Mutations in a nanobody against Methyltransferase-like protein 23

The target is Methyltransferase-like protein 23: MYVWPCAVVLAQYLWFHRRSLPGKAVLEIGAGVSLPGIVAAKCGAEVILSDSSELPHCLEMCRQSLEMNNLPRVRVVGLTWGHVCPDLLALPPQDIILASDVFFEPEDFEDILTTVYFLMQKNPKVQLWSTYQC

The starting nanobody, numbered sequentially and not by an antibody scheme: EVQLVESGGGLVQPGGSLTLSCAASGFTFEEFLMAWYRQAPGKKRELVAYILPVGVSLYMKSVKGRFTISRDNAKNSVYLQMNSLRAEDTAVYYCAALLFVRGLEYWGQGTLVTVSS

Co-folded model of the target and the binder:
Amino acid sequence: MYVWPCAVVLAQYLWFHRRSLPGKAVLEIGAGVSLPGIVAAKCGAEVILSDSSELPHCLEMCRQSLEMNNLPRVRVVGLTWGHVCPDLLALPPQDIILASDVFFEPEDFEDILTTVYFLMQKNPKVQLWSTYQC
Amino acid sequence: EVQLVESGGGLVQPGGSLTLSCAASGFTFEEFLMAWYRQAPGKKRELVAYILPVGVSLYMKSVKGRFTISRDNAKNSVYLQMNSLRAEDTAVYYCAALLFVRGLEYWGQGTLVTVSS
Repeated sequence: MYVWPCAVVLAQYLWFHRRSLPGKAVLEIGAGVSLPGIVAAKCGAEVILSDSSELPHCLEMCRQSLEMNNLPRVRVVGLTWGHVCPDLLALPPQDIILASDVFFEPEDFEDILTTVYFLMQKNPKVQLWSTYQC
Repeated sequence: EVQLVESGGGLVQPGGSLTLSCAASGFTFEEFLMAWYRQAPGKKRELVAYILPVGVSLYMKSVKGRFTISRDNAKNSVYLQMNSLRAEDTAVYYCAALLFVRGLEYWGQGTLVTVSS
């Protein structure tokens, strides 16, 4: 049996809940291929894709995926997890944070959670939608 | 009763084309990821392509550029257009429907595709 990537599982979950997505501010962290964020955008969410500013090939992958899916207005932002950088400060409040398969290197856990905590200060009602061990 | 019924298989020469169809009933089709799998003699069943309800699709390397998966949510149908067929494409092709949020997985009975001169 084929083992499905966490991103595909999260993308289906977004589709299942698609009626709640129009107009929602959605940030995907660790986007890479960006499938969850792309599905959210196609469902009417206001999406920002992000990955580590230290991984320019991942940020370029996000841009390529957006181009292939005809989503030229979706922003791609480089964020340094664990740090309050100018791009993080400039983000509008988010309603949903998408995080597929970002919690697998223990050394990143604290930094990722710090970044999520900062986003919670911008909007205390923000939801984290995450898949792990898919 | 859930049903996935494949059709369109047959014998075709190398370089030829076939269109596989899968008609679905008994479940909310537009909620499911639809996929085509294939199983060649003596080999494990392998994923060929999938398509999300929103129309985003993905293909295995060996068929990318030659095969196109599509779905029609109004007709509860998924299709696989197979072009530039090769002998290694010979297999039984299965339609599958997957809904991960509920742990649901449905399979068709399969349709045989034989690519031979």

All structures and outcomes here are computed predictions and may not reflect real binding.

Design 1. The binder with L52W is predicted to bind far less avidly than the starting design, which remains the running best. L52, in CDR2, rests against L35 on a target helix. With tryptophan there, the binder cannot be placed reliably, so its new contacts are unknown. The indole is probably too large for a space that suits leucine.

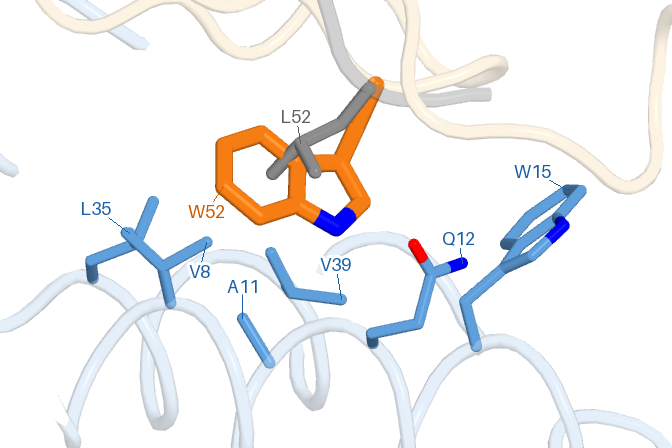
Binder mutation L52W, with the old side chain gray, the new one orange, and target residues including A11, Q12 and L35 blue. The close-ups each come from a single predicted structure, whose polar contacts are dashed; a bond that most other predictions lack is treated as absent in the text.

Design 2. With the running best as the baseline, F100Y lowers predicted affinity and is dropped. F100, in CDR3, lies against target W4, V9 and Q12 and makes a backbone hydrogen bond to Q12. The variant yields no trustworthy pose. Tyrosine adds only a hydroxyl, so the cost may come from burying a polar group in largely nonpolar surroundings.

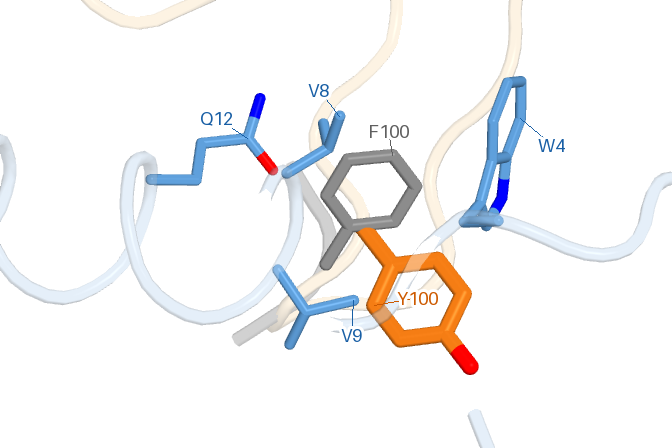
Binder mutation F100Y beside target W4, V8, V9 and Q12.

Design 3. F32L, compared with the running best, is predicted to reduce affinity sharply and is set aside. F32, in CDR1, only grazes target Q12, and the variant's placement is uncertain, so contacts do not explain the loss. The ring may instead support the shape of the binder's own loops.

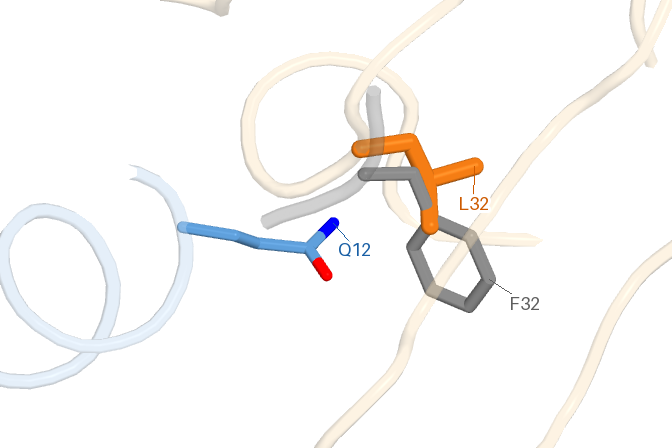
Binder mutation F32L near target Q12.

Design 4. Engineered into the running best, L98F/R102L tightens predicted binding, and both CDR3 mutations are carried forward. Like the leucine before it, F98 meets target W4 and makes a backbone hydrogen bond to target Q12. R102 brushes target F16, whereas L102 has no lasting target contact. An aromatic partner for W4 could help, as could removing a charge, but the two effects are not separated.

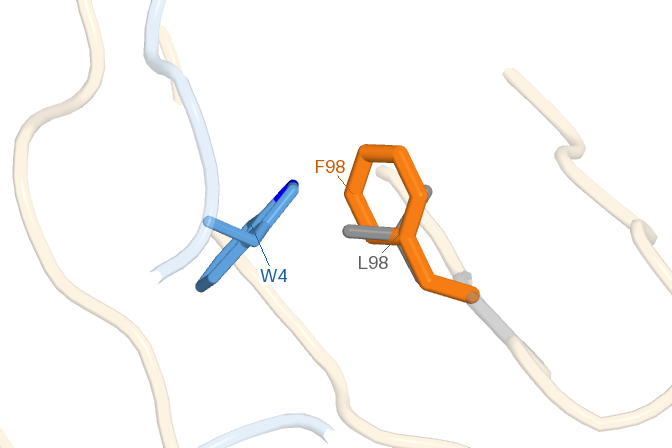
Binder mutation L98F beside target W4.

Design 5. The binder with E31Q is a weaker predicted hit than the running best, so glutamate stays. E31, in CDR1, forms a salt bridge with target R18, and Q31 retains only a hydrogen bond to it. Because the two side chains are nearly the same size, the difference points to the value of the negative charge.

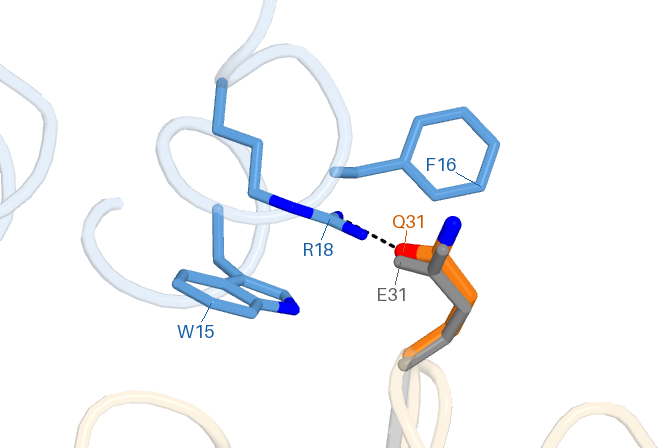
Binder mutation E31Q with target W15, F16 and R18.

Design 6. Predicted affinity for the V54P variant goes up, making it the running best. V54, in CDR2, contacts target W15 and K42. Proline keeps both and adds target V39, while binder L52 gains contact with target Q12. The compact ring seems to fit this helical surface better, and its restricted backbone may also steady the loop.

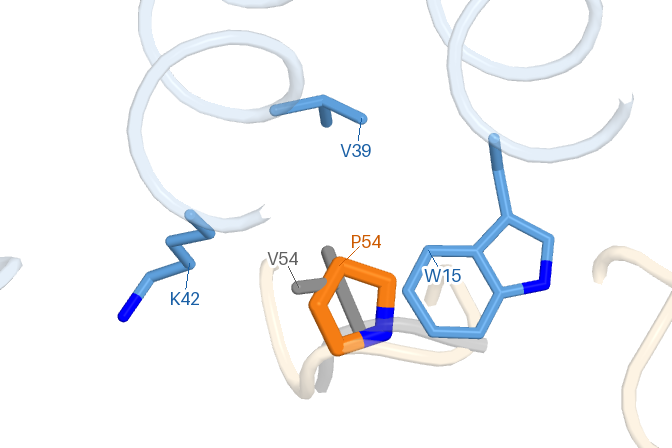
Binder mutation V54P among target W15, V39 and K42.

Design 7. The binder with Y50F/F100Y is expected to bind less avidly than the running best, and neither mutation is kept. In CDR2, position 50 holds on to target V8 but trades W4 for L35. Y100 retains target V9 and the backbone hydrogen bond to Q12, but loses packing against W4 and Q12. Binder L47 also leaves W4. This retreat from the target's tryptophan may explain the result, though F100Y is unfavorable alone and Y50F cannot be judged separately.

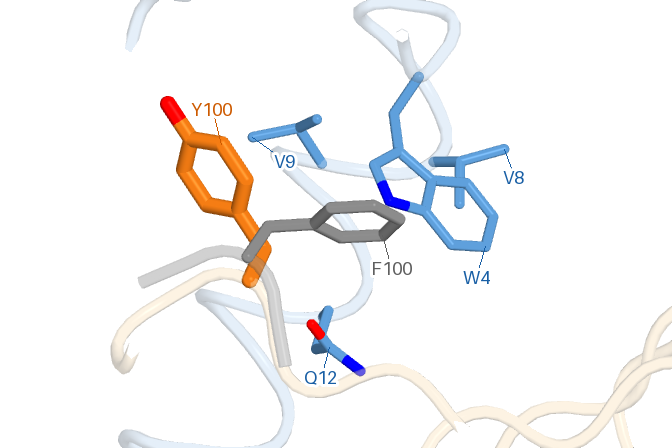
Binder mutation F100Y with target W4, V8, V9 and Q12.

Design 8. Against the running best, V56A/F98L lowers computed affinity and is discarded. V56, in CDR2, touches target L35, I38 and K42, while the shorter alanine reaches only K42. Position 98 keeps its contacts, but binder L33 loses target W4, and binder L47 loses target Y2 and W4. New contacts from binder E31 to target W15 and F16, and from binder Y50 to target L35, apparently do not compensate. Thinner hydrophobic packing is a plausible cause, and either mutation could contribute.

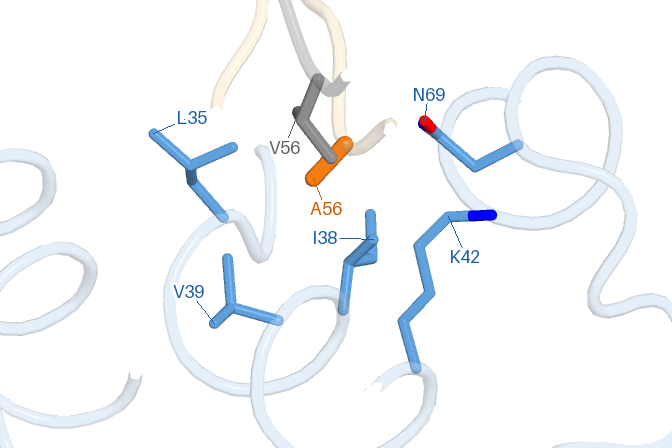
Binder mutation V56A near target L35, I38, V39 and K42.

Design 9. E31Q, now made in the running best that carries P54, is predicted to reduce affinity and is again dropped. The salt bridge to target R18 disappears, and this time Q31 leans on target F16. Glutamine falls short in both arrangements, which strengthens the inference that the charge pair matters.

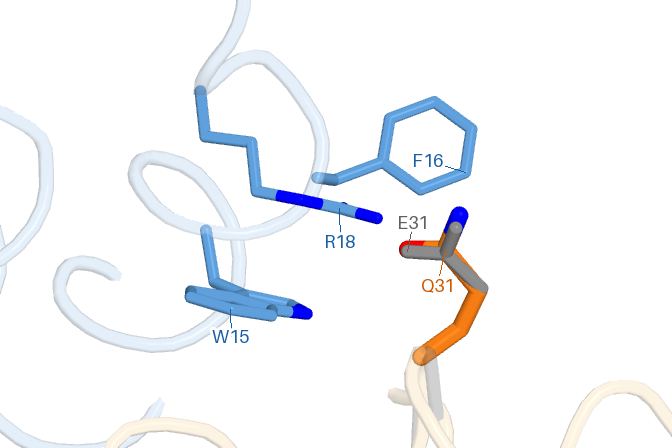
Binder mutation E31Q alongside target W15, F16 and R18.

Design 10. Introduced into the running best, Y50W roughly preserves predicted binding and is not adopted. Tryptophan keeps the tyrosine's contacts with target W4 and V8 and extends to target L35. Binder L52 meanwhile loses L35, and binder L99 gains target F16. The larger ring seems to redistribute packing without a net benefit.

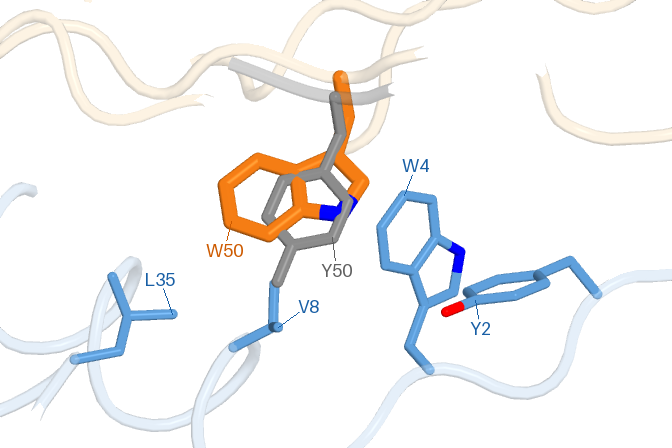
Binder mutation Y50W among target Y2, W4, V8 and L35.

Design 11. The binder with A35Y is predicted to be a hit comparable to the running best, which stays unchanged. Binder A35, in CDR1, hardly reaches target W4, whereas tyrosine settles against it. Binder L58 gains target L35, but binder F100 loses its packing against target W4 and Q12. There appears to be room for a large residue here, with gains and losses that may cancel.

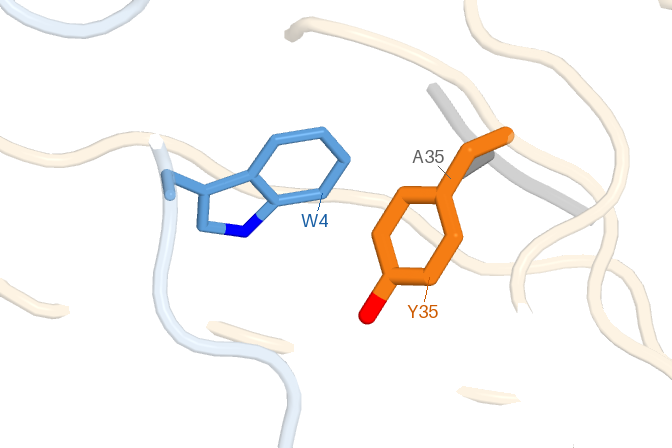
Binder mutation A35Y beside target W4.

Design 12. Predicted affinity for the V56W/V101W variant goes down steeply, and the pair is rejected. W56 keeps target I38 but loses L35 and K42. In CDR3, W101 adds target Y13 to the valine's contact with F16, which binder E31 now also touches. However, binder P54 loses target K42, and binder F100 no longer packs against target Q12. The added bulk may push neighboring side chains out of place, although neither tryptophan is tested alone.

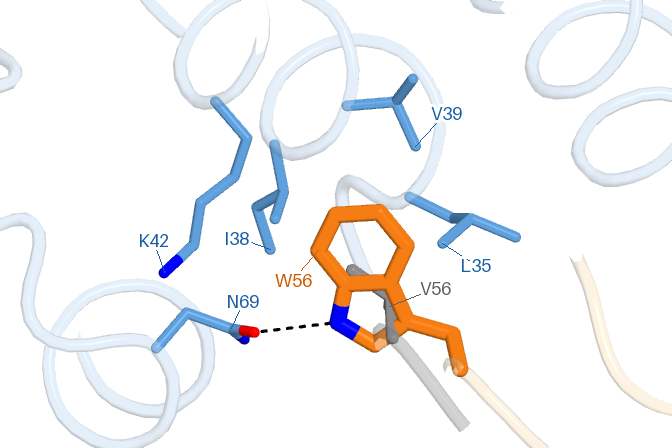
Binder mutation V56W near target L35, I38, V39 and K42.

Design 13. F98L/L99I, compared with the running best, is predicted to leave affinity about the same and is not carried forward. L98 keeps target W4 and the backbone hydrogen bond to target Q12. Next to it in CDR3, L99 rests on Q12, which I99 only skims. Binder Y37 gains target W4, while binder L47 loses target Y2 and binder F100 loses packing against Q12. Phenylalanine thus seems dispensable at 98, at least alongside I99, which cautions against crediting it alone for design 4.

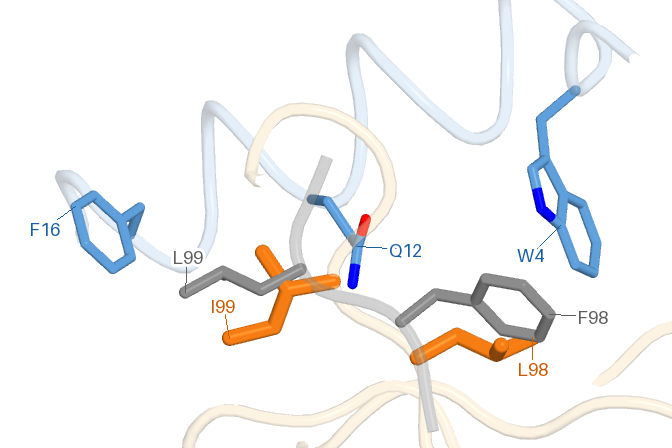
Binder mutations F98L/L99I with target W4, Q12 and F16.

Design 14. With the running best as the baseline, P53G raises predicted affinity and is kept. P53, in CDR2, lies against target W15, and glycine gives up most of that contact. Elsewhere, binder L58 gains target L35 and binder L99 gains target F16. Replacing the first of two adjacent prolines may let the loop relax and the binder seat better, so that a local loss buys contact farther away.

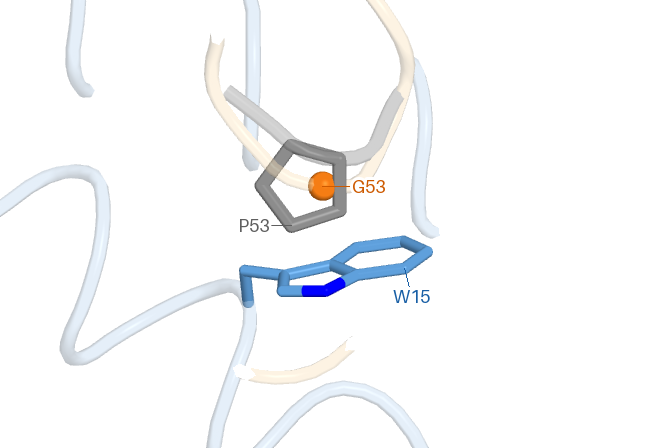
Binder mutation P53G beside target W15.

Design 15. Engineered into the running best, E31K/F32N greatly loosens predicted binding and is not kept. Beforehand, E31 pairs with target R18 and F32 has only a glancing contact with target Q12. The variant has no dependable pose to compare. Lysine could be repelled by R18, and asparagine removes a ring that may support CDR1. Both ideas agree with the single mutations at these positions, but their shares are unknown.

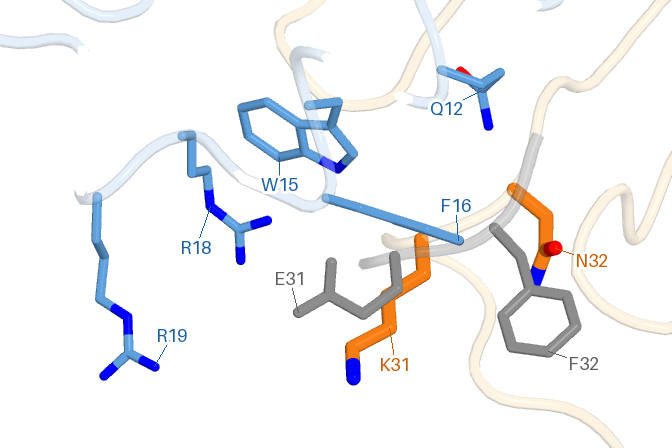
Binder mutations E31K/F32N with target Q12, W15, F16, R18 and R19.

The best design overall is design 14, which carries P53G/V54P/L98F/R102L and is predicted to bind far more strongly than the start: EVQLVESGGGLVQPGGSLTLSCAASGFTFEEFLMAWYRQAPGKKRELVAYILGPGVSLYMKSVKGRFTISRDNAKNSVYLQMNSLRAEDTAVYYCAAFLFVLGLEYWGQGTLVTVSS

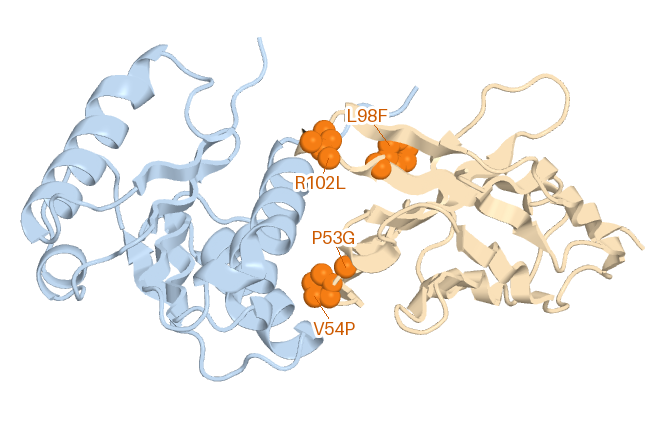
The final complex, with the target pale blue, the binder pale orange, and side chains that differ from the start as orange spheres.

For this target, the predictions favor a mostly hydrophobic interface with an acidic patch. Binder L33, Y50, F98, F100 and framework L47 gather around target W4. Position 100 prefers phenylalanine to tyrosine, whereas 50 accepts tyrosine or tryptophan and 98 can accommodate phenylalanine or leucine. Positions 98 and 100 also make backbone hydrogen bonds to target Q12. Nearby, aliphatic binder residues L99 and V101 cover target F16, with V101 also reaching Y13. Leucine at 102 is supported only as part of a pair with F98.

Along target W15, L35, V39 and K42, the predictions favor modest side chains in CDR2: leucine at 52, glycine followed by proline at 53 and 54, valine at 56 and leucine at 58. In CDR1, they favor keeping phenylalanine at 32, despite its scant contact, and a negative charge at 31, which joins binder E30 in pairing with target R18. They argue against tryptophan at 52, tryptophans at 56 and 101 together, and losing the acid at 31. Shrinking 56 to alanine also looks unfavorable, though that evidence comes from a double mutation.